The target, an archaeal PUA domain-containing protein, had the sequence: MRKAAAQSGELRRLSIMVDYLFGRGVSRALPKEGVRLAYSRRSGRVKLAFHGEDLIATVKPNGAFALTMYGARVLSKSPRFRDNFVEVEPDAEEFVRGGKSVFSKFVRSAGKNVYPRSEVVVVGRGRKVLGVGISVMNGKHMALFKSGVAVKVRAGLER

The starting design, a 64-residue minibinder, had the sequence: MTFEEFRERTLARGAKMTDEQLRDVYDFAKDDPGKLAFFANNPSKKGQVASMENFLDWEDAQEQ

Predicted structure:
Amino acid sequence: MRKAAAQSGELRRLSIMVDYLFGRGVSRALPKEGVRLAYSRRSGRVKLAFHGEDLIATVKPNGAFALTMYGARVLSKSPRFRDNFVEVEPDAEEFVRGGKSVFSKFVRSAGKNVYPRSEVVVVGRGRKVLGVGISVMNGKHMALFKSGVAVKVRAGLER
Amino acid sequence: MTFEEFRERTLARGAKMTDEQLRDVYDFAKDDPGKLAFFANNPSKKGQVASMENFLDWEDAQEQ
Repeated sequence: MRKAAAQSGELRRLSIMVDYLFGRGVSRALPKEGVRLAYSRRSGRVKLAFHGEDLIATVKPNGAFALTMYGARVLSKSPRFRDNFVEVEPDAEEFVRGGKSVFSKFVRSAGKNVYPRSEVVVVGRGRKVLGVGISVMNGKHMALFKSGVAVKVRAGLER
Repeated sequence: MTFEEFRERTLARGAKMTDEQLRDVYDFAKDDPGKLAFFANNPSKKGQVASMENFLDWEDAQEQ
């Protein structure tokens, strides 16, 4: 059966992309079976990553991932993925679940891989995934500055 | 278009997607009215993978 070799190759490719973007070893959280990639016919580049019928991520022209809520939950099984987290204060959780952006004054902590335009996962108490989006600022600055948008949320848990 | 309107339209056209899958598509497409209209008007009855692959074909055709 030749399907297993093809799936292994696609999982291997996705793993390399995930580890490059989010940290070495984060890809260990990926499912071992059922990973599929879809490609641009023109460029041959990966554009979509699936697990079964579920979308993990779309791939931007610059190679960055736009994670779905599902993709964020999958990768969050890896403790190493936490370097891409922005943790918010409890009183901001409802805003993030509703898809609203995070102001820096509500940031409790930010992981070391958080930098401007990086893909981040916004988490609440107990590391619950609340949303996904793009960082506006360096994670180190979020704890220092108490004004301005820290994360432009693209999707929230309850939106 | 709101998510609720998007959901109603796609399901009425036979989309085979869960609410979470519909939200994934909506959030991907919501900042581009052309993308959102594509998904709302042309959902696949075969599921989310097919819908997204059809989108790639549509997107490639737009560059011509």

The site spanned strands and loops of the target, where Ala38, Leu48, Phe50 and Leu55 offered nonpolar surface, Thr58 and Thr68 offered hydroxyl groups, and Lys47 and several arginines supplied positive charge. The binder met it with helices 2 and 4. All structures were computed, and effects on binding were inferred from those models rather than measured. Each mutant carried replacements in the best binder so far, termed the parent.

The first mutant changed glutamate 63 to glutamine in helix 4, where the glutamate formed a salt bridge with target Arg42. Predicted binding was far weaker. The binder could not be placed reliably, suggesting that the starting design depended on this charge pair.

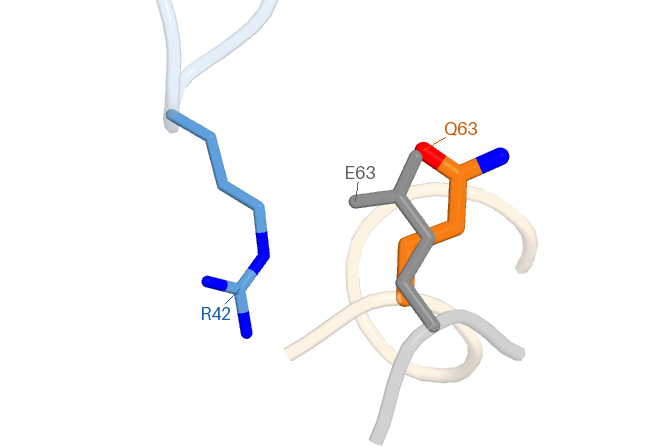
Glutamate 63 (gray) to glutamine (orange), overlaid on the parent's pose, with target Arg42 (blue). Throughout, dashed lines are the polar contacts of just the one model drawn; the text goes by what most predictions agree on, which may be fewer bonds.

In helix 2, aspartate 24 to alanine altered a residue resting against target Thr68. The replacement was predicted to weaken binding. No dependable arrangement emerged, perhaps because alanine was too small to maintain packing there.

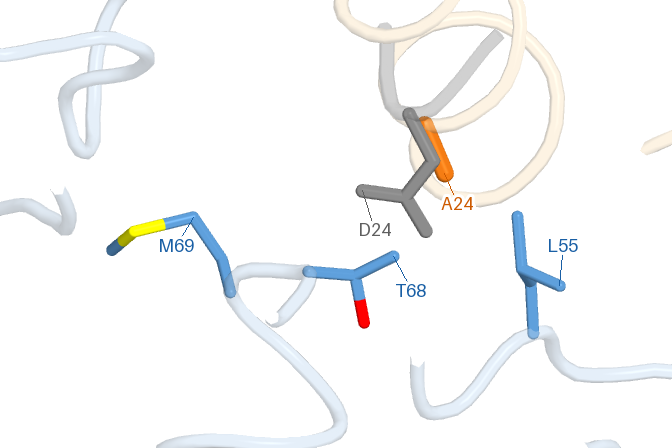
Aspartate 24 to alanine, with target Leu55, Thr68 and Met69.

Aspartate 27 to asparagine and phenylalanine 28 to glutamine came together in helix 2. The aspartate had grazed target Arg154 and Ala155, and the ring had lain on target Thr58. The pair was predicted to stabilize the complex, and this mutant became the parent. Asn27 packed against target Ala155 and hydrogen-bonded to the backbone of Arg159, while the binder's Gln28 hydrogen-bonded to target Thr58 and the backbone of Ala66 and Leu67. Amides, which both donate and accept hydrogen bonds, probably suited this exposed backbone, although neither replacement was tested alone.

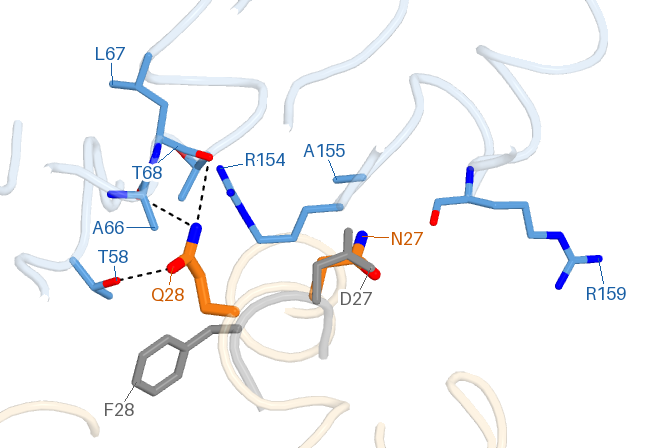
Aspartate 27 to asparagine and phenylalanine 28 to glutamine, with target Thr58, Ala66, Leu67, Ala155 and Arg159.

Glutamate 20 to glutamine and glutamine 28 to lysine, both in helix 2, altered a salt bridge to target Arg73 and the new hydrogen bonds around target Thr58. The modelled interaction became much weaker, with no credible pose. Lysine cannot accept hydrogen bonds as glutamine does, though the lost acid may also have mattered.

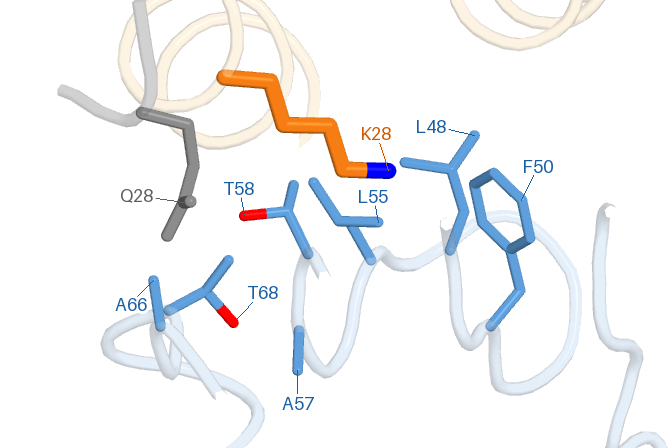
Glutamine 28 to lysine, overlaid on the parent's pose, with target Leu55, Thr58, Ala66 and Thr68.

In helix 4, methionine 52 to valine accompanied leucine 56 to isoleucine. The methionine had contacted target Leu48 and Phe50, and the leucine target Ala38, Lys47 and Leu48. These replacements were predicted to diminish binding greatly, and the binder's placement became uncertain. Both new side chains branch near the backbone, which may have reduced reach and helix stability.

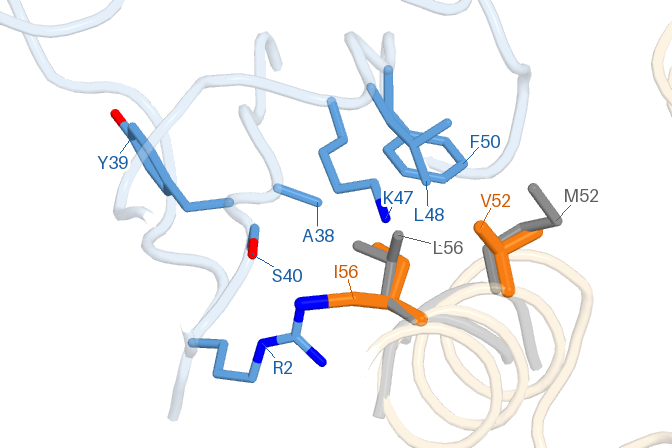
Methionine 52 to valine and leucine 56 to isoleucine, with target Ala38, Lys47, Leu48 and Phe50.

The next mutant combined arginine 23 to valine with glutamine 28 to asparagine. The arginine, in helix 2, had lain against target Arg159 despite their like charges, and the glutamine had bonded around target Thr58. Predicted binding was much weaker, and no trustworthy complex was obtained. The shorter amide may have missed its partners, or valine may have sacrificed useful packing.

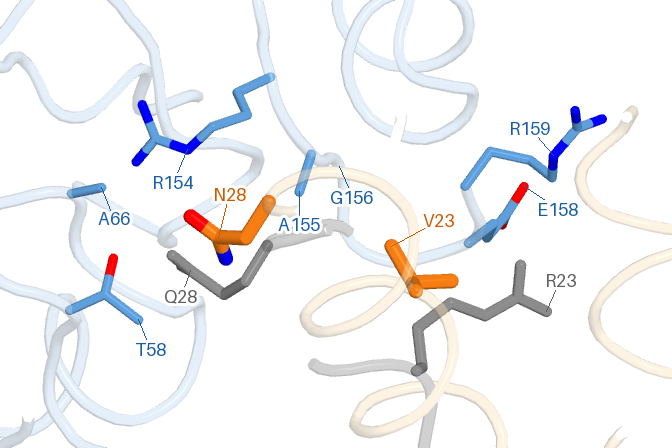
Arginine 23 to valine and glutamine 28 to asparagine, with target Thr58, Ala66 and Arg159.

Glutamate 20 to leucine was paired with glutamine 21 to arginine in helix 2. The glutamate had bridged to target Arg73, and the glutamine had hydrogen-bonded to target Asp54 and the Glu53 backbone. The combination was predicted to destabilize the complex severely. Its geometry was unresolved, but added positive charge plausibly suited this basic site poorly.

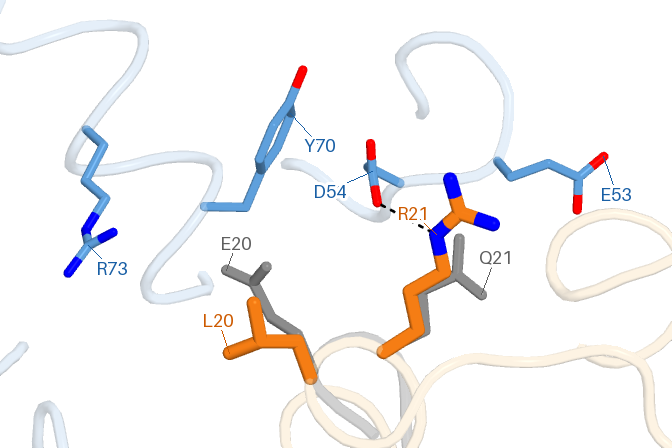
Glutamate 20 to leucine and glutamine 21 to arginine, with target Glu53, Asp54 and Arg73.

Glutamate 20 to aspartate, with asparagine 27 to glutamate, changed the partner of target Arg73 and the amide touching target Ala155 and Arg159. The modelled interaction was far weaker, leaving no reliable pose. A shorter acid might not have reached the arginine, and glutamate could not donate a hydrogen bond as asparagine can.

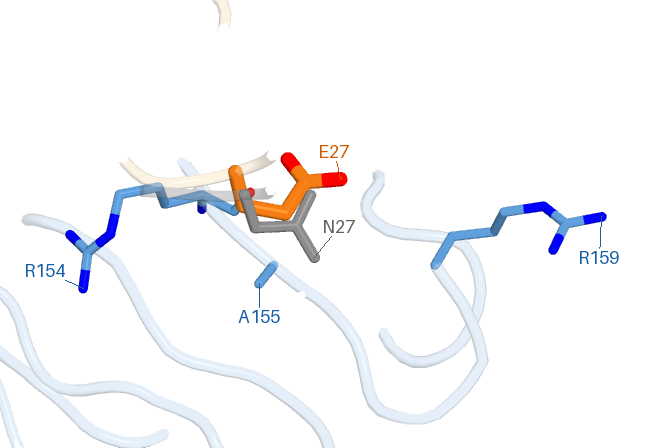
Asparagine 27 to glutamate, with target Arg154, Ala155 and Arg159.

Asparagine 27 to glutamine and leucine 56 to glutamate affected both helices, at contacts with target Ala155 and Arg159 and with target Ala38, Lys47 and Leu48, respectively. Together they were predicted to weaken binding sharply. The binder found no convincing position, possibly because burying a carboxylate against nonpolar residues is costly, though the longer amide could have contributed.

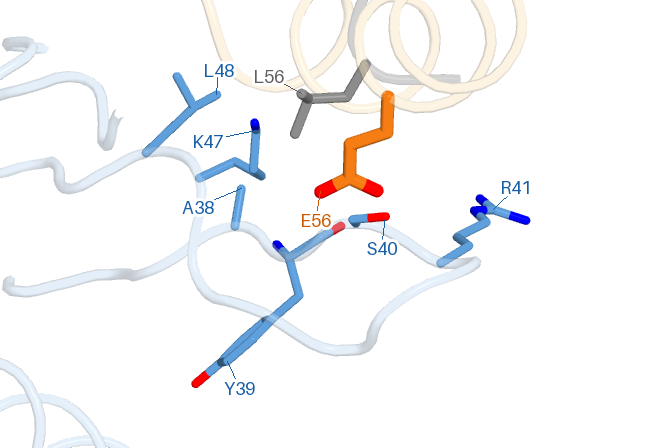
Leucine 56 to glutamate, overlaid on the parent's pose, with target Ala38, Lys47 and Leu48.

Glutamine 48 to phenylalanine replaced a helix 4 residue that hydrogen-bonded with target Glu53. Predicted binding was stronger, and the replacement was carried forward. The ring lay against target Phe50 and Leu55. Covering this nonpolar surface apparently outweighed the hydrogen bonds lost here and at binder positions 21, 24 and 28.

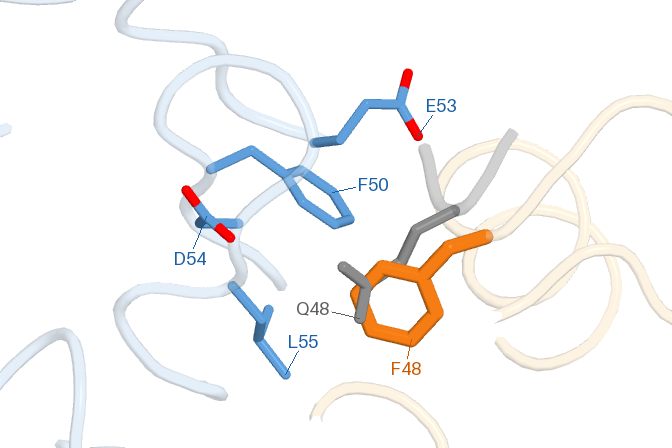
Glutamine 48 to phenylalanine, with target Phe50, Glu53 and Leu55.

Further along helix 4, aspartate 57 to tyrosine changed the salt-bridge partner of target Arg41. This was predicted to destabilize the complex greatly. Tyrosine still rested against the arginine, so packing seemed a poor substitute for charge pairing there.

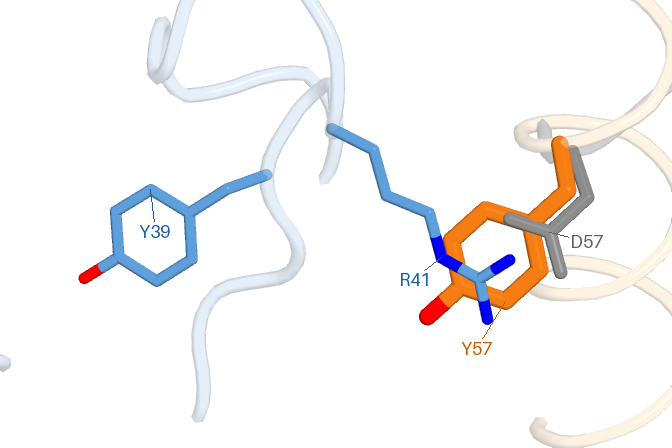
Aspartate 57 to tyrosine, with target Tyr39 and Arg41.

Aspartate 24 to valine was combined with glutamate 53 to isoleucine. The aspartate had contacted target Thr68, while the glutamate, in helix 4, had only brushed target Arg36 and Ala38. The pair was predicted to boost binding and joined the parent. Val24 packed against target Leu55, and binder Ile53 lightly touched target Ala38 and Leu48. Binder Gln28 gained a hydrogen bond to target Arg154, although the salt bridge to target Arg73 disappeared. Better nonpolar coverage was a likely reason, but the two contributions could not be separated.

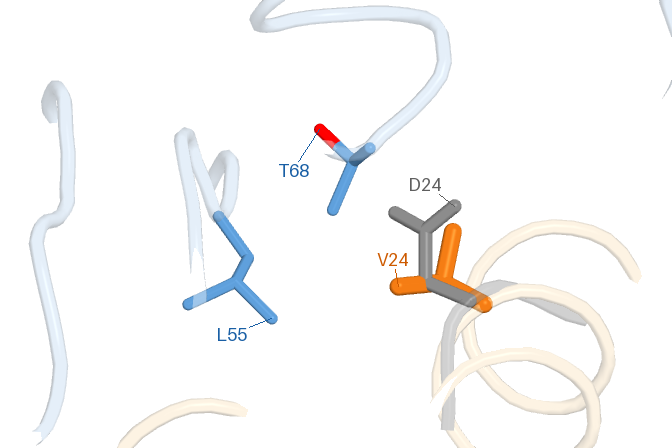
Aspartate 24 to valine, with target Leu55 and Thr68.

Valine 49 to leucine and glutamate 63 to lysine followed in helix 4. The valine had sat against target Phe50 and Glu53, and the glutamate now paired with target Arg45 and Lys47. The modelled interaction became far weaker. Leucine retained target Phe50, lysine scarcely reached target Arg42, and binder Glu59 and Asp60 lost their salt bridges to target Lys47. Charge repulsion was a plausible cause, as was the bulkier leucine.

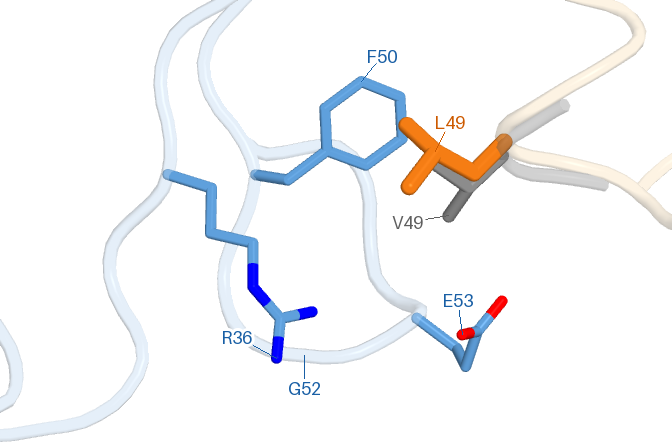
Valine 49 to leucine, with target Phe50 and Glu53.

Glutamate 63 to glutamine was then tested in this parent, neutralizing the partner of target Arg45 and Lys47. Predicted binding was essentially unchanged, and the parent was retained. Glutamine made no persistent contact, and binder Glu59 and Asp60 again lost their bridges to target Lys47. Unlike the starting design, this interface may have had enough support elsewhere to spare these charge pairs.

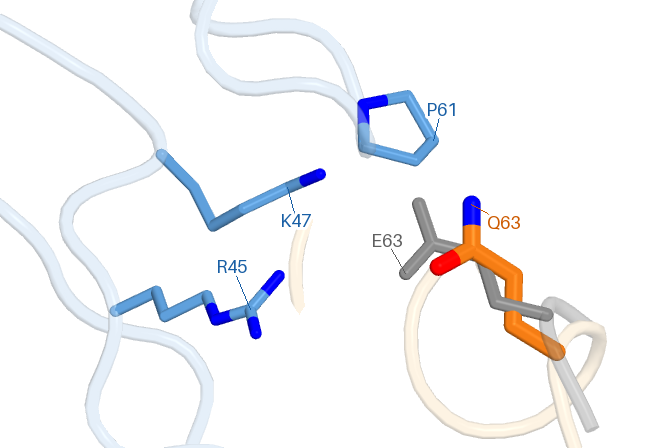
Glutamate 63 to glutamine, with target Arg45, Lys47 and Pro61.

Phenylalanine 38 to tyrosine altered a helix 3 residue that had no lasting contact with the target. The modelled interaction stayed about the same, so the parent was kept. Tyrosine also made no steady contact, presumably lying too far from the site to matter.

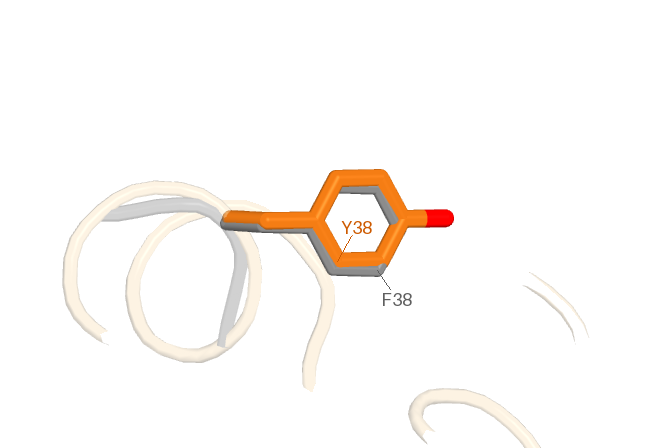
Phenylalanine 38 to tyrosine, with no target residue close enough to be drawn.

Valine 49 to lysine and methionine 52 to phenylalanine changed helix 4 residues that both touched target Phe50, along with target Glu53 and Leu48, respectively. The mutant was predicted to bind more weakly. Lysine stayed on target Phe50 and the new ring reached target Leu48, Leu55 and Thr58, but the binder shifted, its Gln28 lost hold of target Thr58, and like charges approached each other. The larger ring may have displaced the glutamine, although its effect was not isolated.

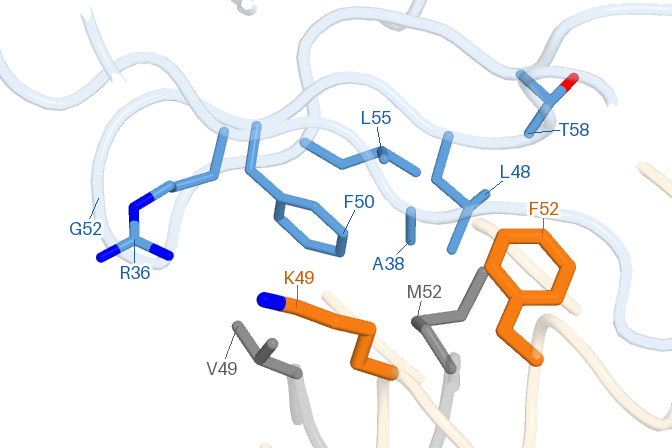
Valine 49 to lysine and methionine 52 to phenylalanine, with target Leu48, Phe50, Leu55 and Thr58.

The best design therefore carried Val24, Asn27, Gln28, Phe48 and Ile53, and its predicted binding was far stronger than that of the starting design. Its sequence was: MTFEEFRERTLARGAKMTDEQLRVVYNQAKDDPGKLAFFANNPSKKGFVASMINFLDWEDAQEQ

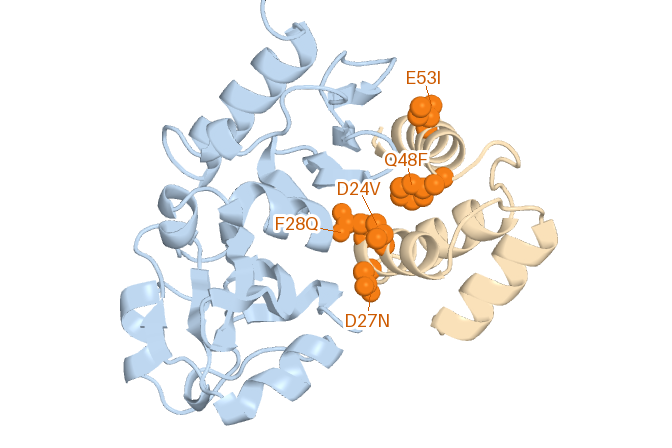
The final complex, with the target pale blue, the binder pale orange and side chains differing from the start as orange spheres.

Overall, the predictions favored a binder with three kinds of contact. Nonpolar side chains at binder positions 24, 48, 49, 52 and 56 covered target Ala38, Leu48, Phe50 and Leu55, with the clearest single gain coming from an aromatic ring at 48. The binder's amides, Asn27 and Gln28, hydrogen-bonded to the target's backbone, with the glutamine also reaching target Thr58 and Arg154. Acids at binder positions 57, 59, 60 and 63 faced target Arg41, Arg45 and Lys47; the acid at 57 appeared important, whereas that at 63 became dispensable. The predictions disfavored alanine at 24 and tyrosine at 57. With less certainty, since the evidence came from paired replacements, they also argued against changing the length or charge of the amides, reshaping Met52 or Leu56, and adding positive charge to the binding face.